The target is a fimbrial protein from Enterobacterales.

Target sequence: MNRIFLHITLLMLIFISSHSFSEQVEITITAKVIAKTCTISSGSSDFLVILAPGNFRDAAIGVPFSDSSFKIDLEDCSSNINTAHVTFRAESDPFMPNLLKIASDADSDATGVAIGLYDSNKKNIDIRSNSTDFIINHASAINSLHFSAAYLKTNDKALPGKVKSFAYFEISYD

Starting nanobody, numbered sequentially along the chain: EVQLVESGGGVVQPGGSLRLSCVASRIDFKLIMVAWYRQTPGNQRDWLATIPKSGMTVYADSVKGRFTVSRDNAKNTVYLQMNSLRPEDTALYYCRDLVYFYWGQGTLVTVSS

Predicted structure:
């Protein structure tokens, strides 16, 4: 009895530890500057967003289950500019077209998942058509534009694996 | 319109090397991301690597350590250096622009004795 309970408990602990699967979700974001009225900080021109492993097994379809914040820093904004408009572009997911498609390597990639981008209010940024507006604070040397990224299941046949996605952004001002 | 032209494909023995080129035109090349894909008959195109404007390249696990991507903005060109080639690397290789999503025509790589 006690040895059987100890083995079951140890097996459960091993399974729980195995659920902390060390998957790496990587999103490479790069800037495409069209108009030059603020300077994009060097750390925001081309950067990587990494999402921590989440509970893939229990995640519901369309519900974010791992997220990470990121920011775009603007410097030296012209005094006559009051608003910045950020547009993200990426290839859209074929099953949930508001989400970012992942890159696919047939051997090791996750399937049935996509990446969502979100504004500071946690509202999804539809990758097909979007604009997120920010008020420029001229009293600040740096204006930080806040976002988050998360990964989601897109169907009931989703399989875990490595996740990589790619996006770029453009900023316009008025 | 954007045009992407791959070149440098050919026949090589296992363990050999090839360098592919992707020349882009009618686009501001300094500002784009470029990716490499490959396709075997009857299969979907597999992503291999992406090089953003910074040059901080991301690789698929299947090619990491054997393939290297670089860019030469002065020549509007992305390179795929393929080393330690194996028969399973035999495929049609494509470059793709990840801003406007145009494909090149592909260049064939055959790895055989």
């Amino acid at each position: 009895m006690n040895r059987i309970f100890l083995h079951i408990t140890l097996l459960m602990l091993i399974f729980i530890s195995s659920h902390s699967f060390s998957e790496q979700v990587e999103i490479t974001i790069t800037a495409k500057v069209i108009a030059k009225t603020c300077t994009i900080s060097s750390g925001s021109s081309d950067f990587l967003v990494i999402l921590a492993p989440g509970n893939f097994r229990d995640a519901a379809i369309g519900v974010p289950f791992s997220d990470s914040s990121f920011k775009i820093d603007l410097e030296d904004c012209s005094s006559n500019i009051n608003t910045a408009h950020v547009t993200f572009r990426a290839e859209s997911d074929p099953f949930m077209p508001n989400l970012l498609k992942i890159a696919s390597d047939a051997d090791s990639d996750a399937t049935g998942v996509a990446i969502g981008l979100y504004d500071s209010n946690k509202k999804n940024i539809d990758i097909r058509s979007n604009s997120t507006d920010f008020i420029i604070n001229h009293a600040s040397a740096i204006n930080s534009l806040h976002f988050s990224a998360a990964y989601l299941k897109t169907n009931d046949k989703a399989l875990p694996g490595k996740v990589k996605s790619f996006a770029y952004f453009e900023i316009s001002y008025d | 319109e954007v045009q992407l032209v791959e070149s440098g494909g050919g026949v090589v023995q296992p363990g050999g090397s090839l360098r592919l080129s992707c020349v882009a035109s009618r686009i501001d090349f300094k500002l784009i991301m470029v990716a490499w894909y490959r396709q075997t008959p009857g299969n979907q195109r597999d992503w291999l690597a992406t090089i953003p404007k910074s040059g901080m390249t991301v690789y698929a696990d299947s090619v990491k350590g054997r393939f290297t991507v670089s860019r030469d903005n002065a020549k509007n060109t992305v390179y795929l250096q393929m080393n330690s080639l194996r028969p399973e690397d035999t495929a049609l290789y494509y470059c793709r622009d990840l801003v406007y999503f145009y494909w090149g025509q592909g260049t064939l790589v055959t790895v055989s004795s």

All structures and binding effects here were computed, and none has been tested by experiment.

## Y59V and Y100K

The starting nanobody was the first template. Its CDR2 Y59 made a backbone hydrogen bond to target K164, and CDR3 Y100 hydrogen-bonded to target K32. With Y59V and Y100K, predicted binding was weaker, and the template stayed. The variant could not be placed reliably. Lysine near target K32 may be repelled, although neither swap was isolated.

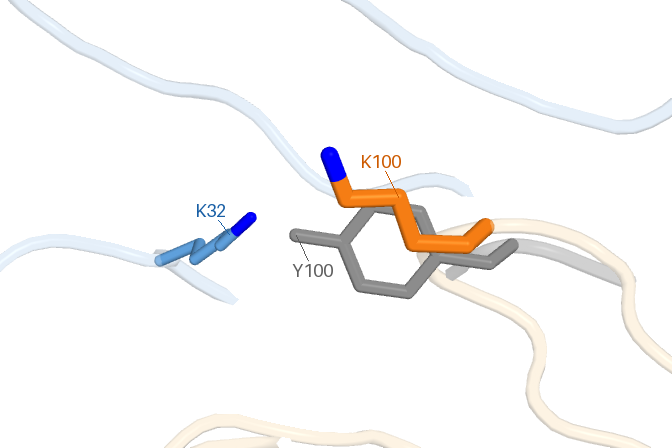
Y100K beside target K32, with the old side chain gray, the new one orange and target residues blue. In every panel, a dashed line is a polar contact in that particular model; the text follows the consensus of the predictions, so the two can differ.

## Y59F and F101K

Y59F changed the same neighbor of target K164, while F101K replaced a CDR3 ring lying against target A90 and E91. The pair was computed to be unfavorable and was dropped. No dependable pose emerged. Lysine might pair with E91, but it lacks the flat face that phenylalanine offered.

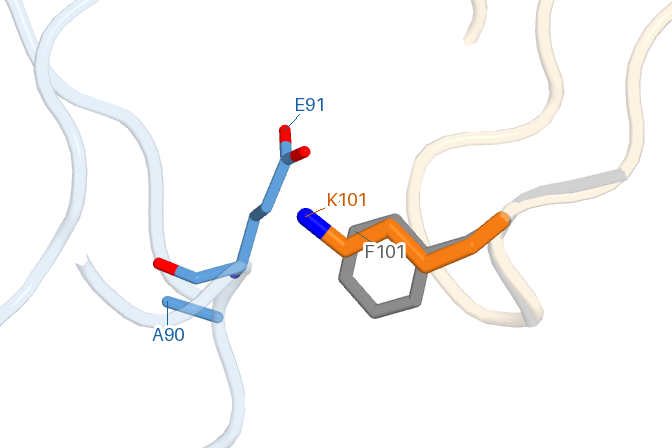
F101K with target A90 and E91, the variant overlaid on the template's pose.

## T50I, S54R and R96W

In CDR2, T50 touched target F166 and S54 hydrogen-bonded to target D46; CDR3 R96 formed a salt bridge with target E91. Together, T50I, S54R and R96W reduced predicted binding and were discarded. The binding mode was uncertain. Tryptophan cannot keep the salt bridge, which is one possible cause.

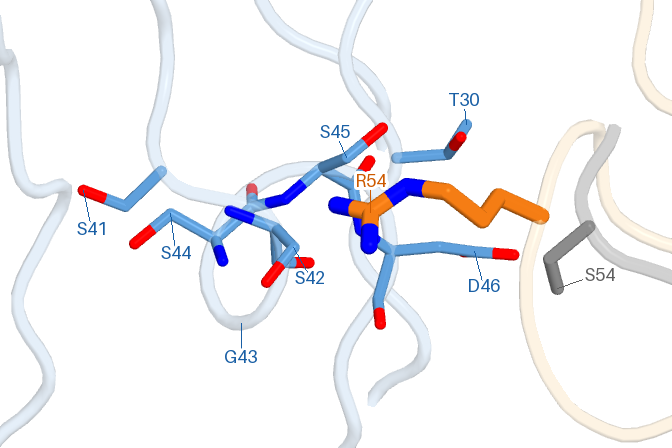
S54R near target T30, S45 and D46, the variant overlaid on the template's pose.

## P52L, K53N and S54G

These swaps covered consecutive CDR2 residues. P52 touched target T28 and D46, K53 hydrogen-bonded to target S45 and the A31 backbone, and S54 bonded to target D46. Predicted binding was stronger, and this variant became the template.

The pose shifted. L52 additionally reached target T30, N53 hydrogen-bonded to T30 and the A31 backbone, and the backbones of binder G54, G55 and M56 all bonded to target D46. Removing proline and adding glycine may have let the loop settle around that aspartate.

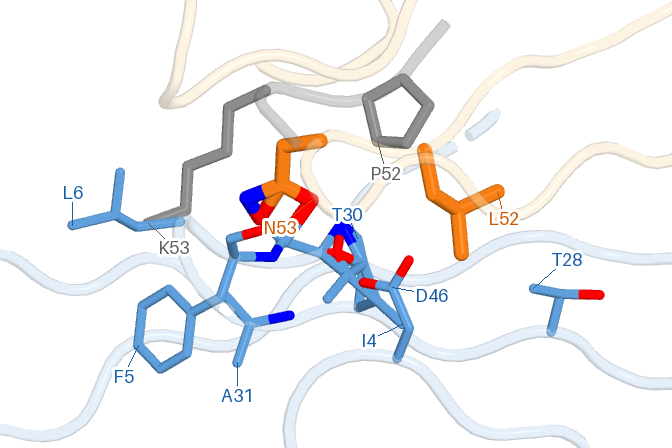
K53N and P52L with target T28, T30, A31 and D46.

## V58Y and F101Y

V58Y altered a CDR2 valine nestled against target T28, K164 and F166, and F101Y added a hydroxyl to the ring on target A90 and E91. The combination was predicted to be strongly deleterious, so the template stood. No convincing complex was obtained. Tyrosine may be too large for the valine's niche, though either swap could be responsible.

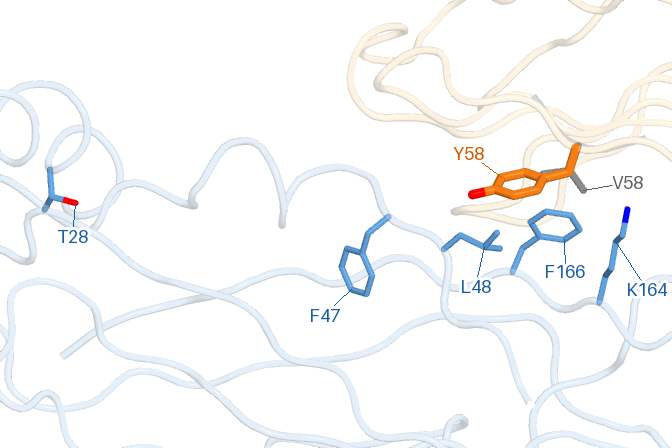
V58Y among target T28, F47, K164 and F166.

## Y100D

Y100D alone replaced the CDR3 tyrosine that hydrogen-bonded to target K32. Predicted binding was greatly improved, and the swap was carried forward.

D100 only grazed target R89. Elsewhere, binder I32 met target K32 and binder S62 gained a backbone bond to target D107, while some framework contacts with target D105 and K162 faded. A small acid plausibly suits the positive surroundings of K32 and R89, but its direct contact explains little of so large a gain.

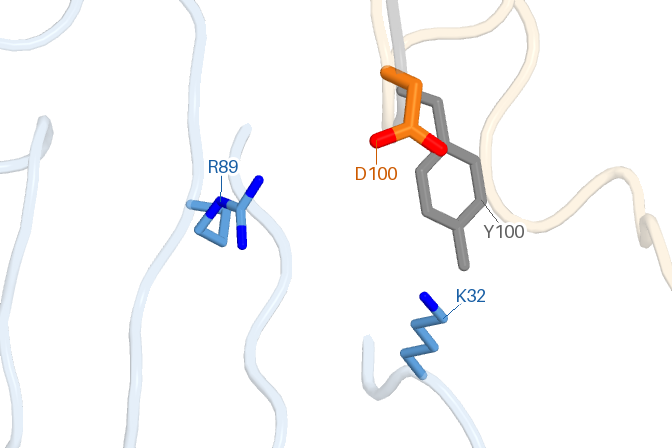
Y100D with target K32 and R89.

## N53H and V58N

Binder N53 hydrogen-bonded to target T30 and A31, and V58 rested on target K164 and F166. After N53H and V58N, predicted binding was much weaker, and both were set aside. The nanobody had no well-defined placement. Asparagine at 58 would put a polar amide against a phenyl ring, a possible cost that cannot be separated from the histidine's effect.

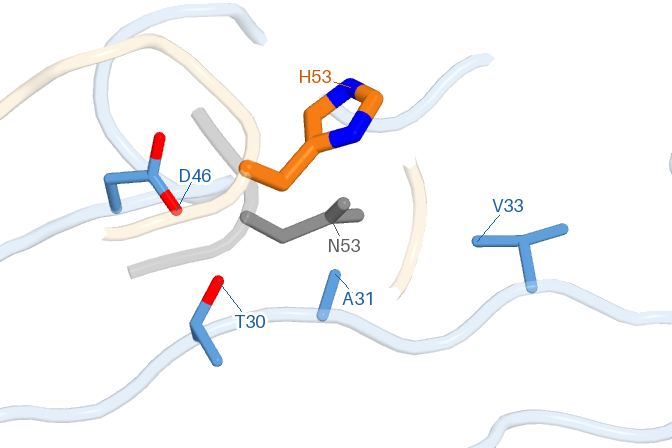
N53H near target T30, A31, V33 and D46.

## L98I, V99T and D100F

In CDR3, L98 touched target F166, V99 lay against target Y168 and bonded to it through the backbone, and D100 brushed target R89. The swaps L98I, V99T and D100F were computed to be highly unfavorable and were not kept.

I98 and T99 retained their neighbors, and F100 leaned on R89, but the backbone bond to Y168 vanished. Losing that bond or the negative charge could account for the decline.

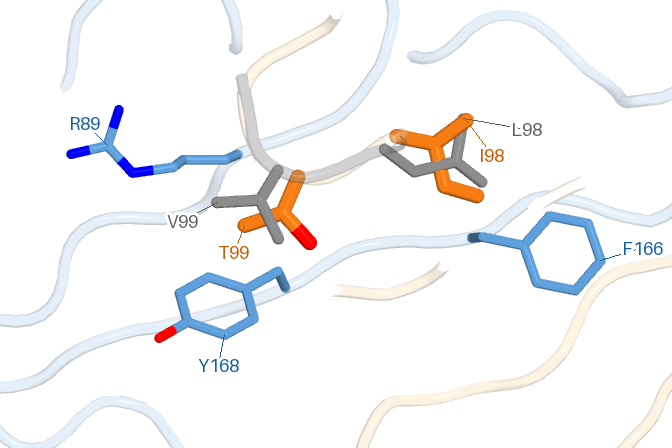
V99T and L98I with target R89, F166 and Y168, the template overlaid on the variant's pose.

## M33T and M56L

CDR1 M33 spanned target T30, F166, A167 and Y168. CDR2 M56 touched target T28, D46 and F47, with a backbone bond to that D46. Predicted binding was sharply reduced by M33T with M56L, leaving the template in place. The pose was unresolved. These shorter, branched side chains may not cover the surfaces the methionines reached.

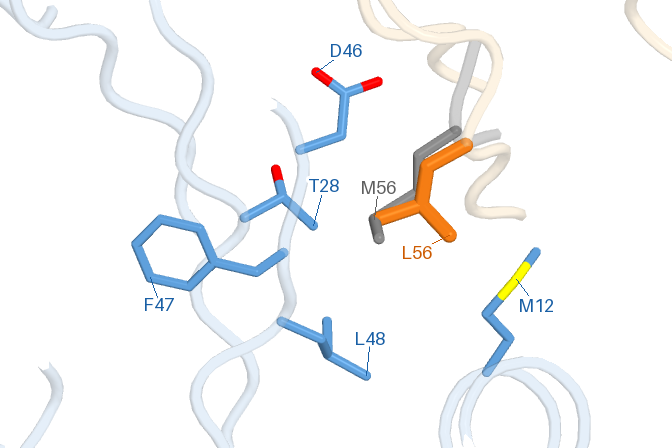
M56L beside target T28, D46 and F47.

## N53I and F101W

N53I replaced the amide that bonded to the target A31 backbone, and F101W enlarged the ring on target A90 and E91. The pair was predicted to be beneficial and entered the template.

I53 kept a backbone bond to target T30 and lay against T30 and K32, while W101 covered the same residues as phenylalanine had. Binder L31 took over from I32 in touching target K32. Isoleucine probably suits the threonine methyl and the lysine's hydrocarbon stem, though this variant did not separate the swaps.

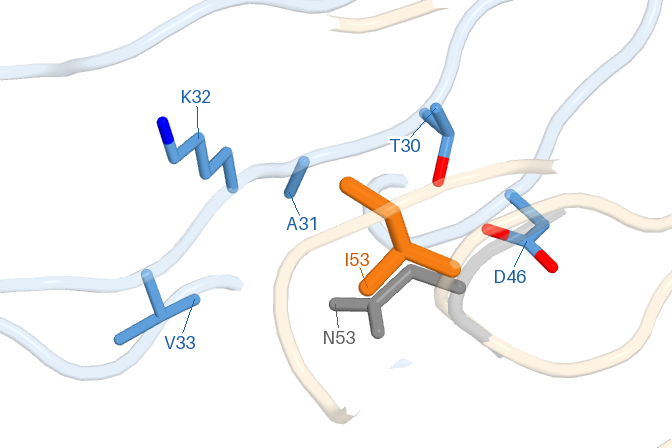
N53I with target T30, A31 and K32.

## F29Y and W101L

CDR1 F29 had no persistent target contact, whereas W101 lay across target A90 and E91. With F29Y and W101L, predicted binding was far weaker, and the template was retained.

Y29 also made no lasting contact. L101 touched only E91, and binder I53 lost its hold on target T30. Leucine may be too small for this patch, although an indirect effect of Y29 remains possible.

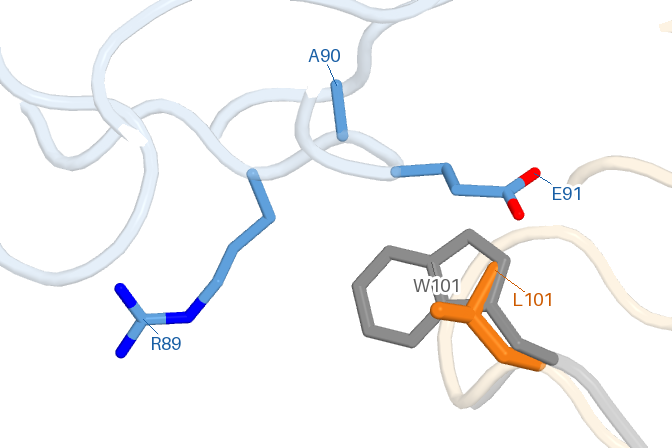
W101L with target R89, A90 and E91.

## L31F and W101Y

L31F changed a CDR1 leucine touching target K32, and W101Y changed the indole on target A90 and E91. This variant was computed to be very unfavorable and was abandoned.

F31 reached target V33 as well as K32, and Y101 added hydrogen bonds to the A90 and E91 backbone. However, binder M33 lost target F166 and A167. The local gains may have come at the expense of the central fit.

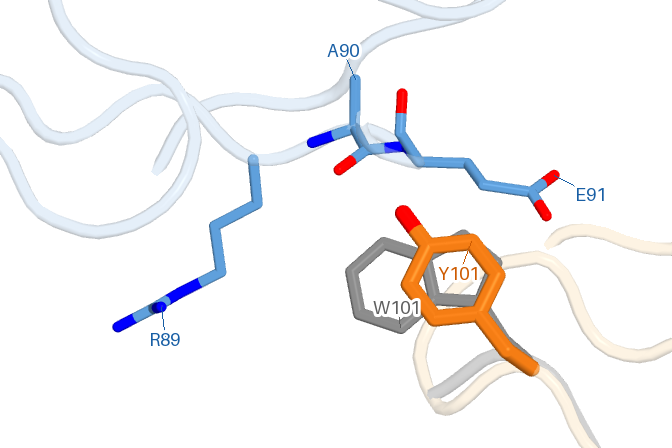
W101Y with target R89, A90 and E91.

## I53N

I53N alone restored asparagine where isoleucine had touched target T30 and K32. Predicted binding was markedly reduced, so isoleucine stayed.

N53 kept its contacts with T30 and regained the hydrogen bond to the target A31 backbone. It no longer touched K32, and neither did binder L31 or V99. This single swap suggests that nonpolar contact around K32 is worth more here than the extra hydrogen bond.

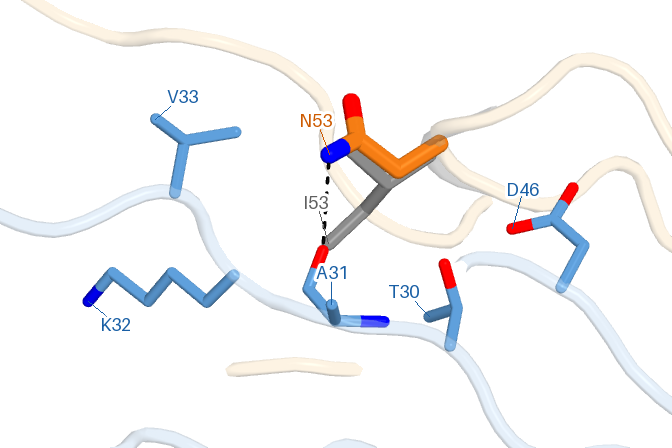
I53N with target T30, A31 and K32.

## G54Y, G55S and R96N

Binder G54 and G55 made backbone bonds to target D46, and R96 paired with target E91. The set G54Y, G55S and R96N was predicted to be severely deleterious and went no further. No trustworthy arrangement was found. Asparagine removes the salt bridge, and serine at 55 might strain the turn, but the blame cannot be assigned.

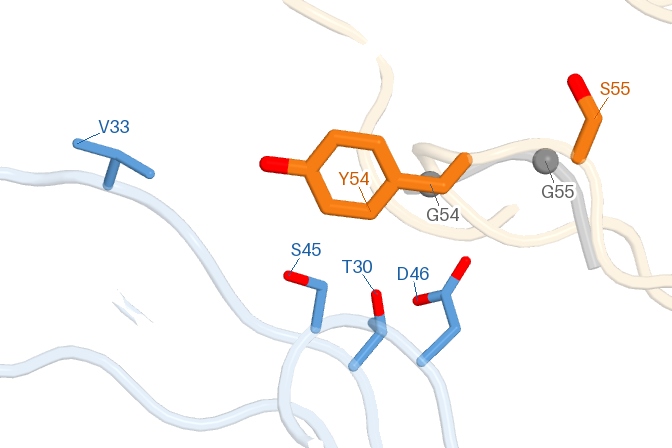
G54Y and G55S near target T30, S45 and D46.

## M33F and G54H

Binder M33 contacted target T30, F166, A167 and Y168, while G54 offered only its backbone to target D46. M33F with G54H improved predicted binding, giving a new template.

F33 touched just T30 and Y168. H54 kept the backbone bond, lay against target S45 and D46, and hydrogen-bonded to the target A31 backbone. Binder framework residues R45 and D46 also gained bonds to target S104. Histidine may fill space that glycine left empty, and phenylalanine may suit the neighboring tyrosine; their separate contributions are unknown.

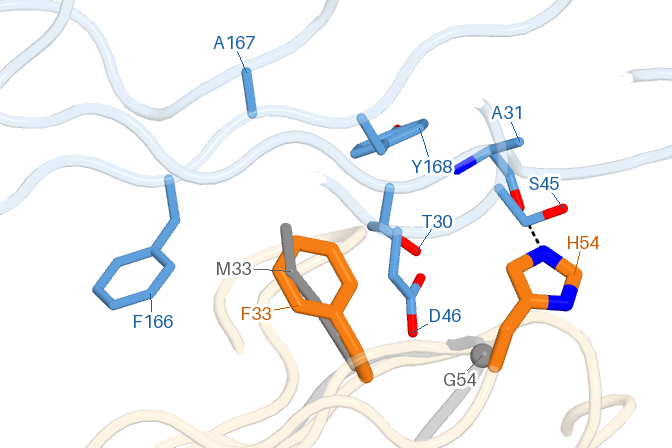
M33F and G54H with target T30, A31, S45, D46 and Y168.

## F33K, V58N and W101L

Binder F33 rested on target T30 and Y168, V58 on target T28, K164 and F166, and W101 on target A90 and E91. Predicted binding was far weaker with F33K, V58N and W101L, and the template held. The complex could not be modeled with confidence. Each swap reduced nonpolar surface at a contact, which probably undermined the fit.

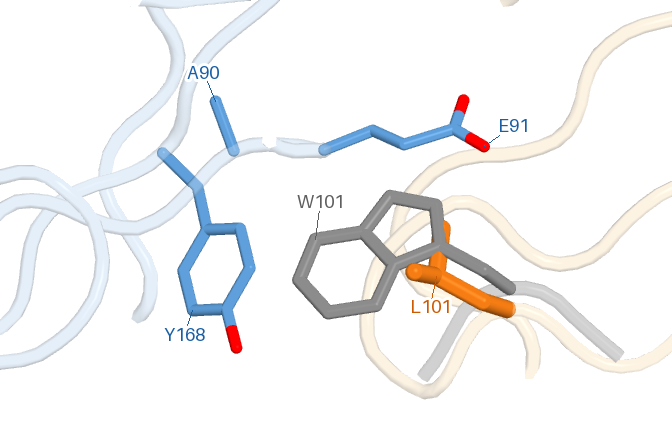
W101L with target A90, E91 and Y168, the variant overlaid on the template's pose.

## The final design

The best design carried M33F, P52L, K53I, S54H, Y100D and F101W. Its predicted binding was much stronger than the starting nanobody's, and its interface was modeled with confidence.

Final sequence: EVQLVESGGGVVQPGGSLRLSCVASRIDFKLIFVAWYRQTPGNQRDWLATILIHGMTVYADSVKGRFTVSRDNAKNTVYLQMNSLRPEDTALYYCRDLVDWYWGQGTLVTVSS

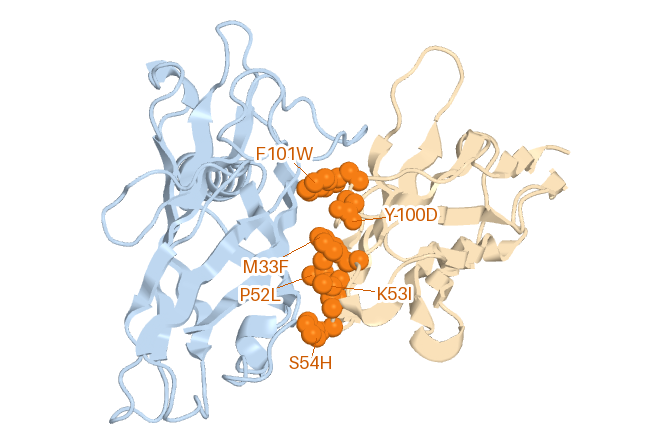
The final complex, with the target pale blue, the binder pale orange and side chains that differ from the start as orange spheres.

## What the target wants

The predictions favor nonpolar cover over the target strands bearing T28, T30, K32, F166 and Y168. Binder F33, W47, L52, I53, V58, L98 and V99 supplied it, with the clearest evidence for isoleucine over asparagine at 53. Polar contacts surrounded this core: the backbone of binder 54 to 56 held target D46, H54 reached target A31, and the framework engaged target S104, D107 and K162.

In CDR3, the predictions favor aspartate over tyrosine at 100, near target R89, along with arginine at 96 for target E91 and a broad ring such as tryptophan at 101.

They argue against lysine or an aromatic residue at binder 100, losing R96, replacing V58 with a bulky or polar residue, and leucine or lysine at 101. Most of these warnings come from combined swaps and remain tentative. Extra hydrogen bonds did not improve predicted binding when they came with a loss of nonpolar contact at the core.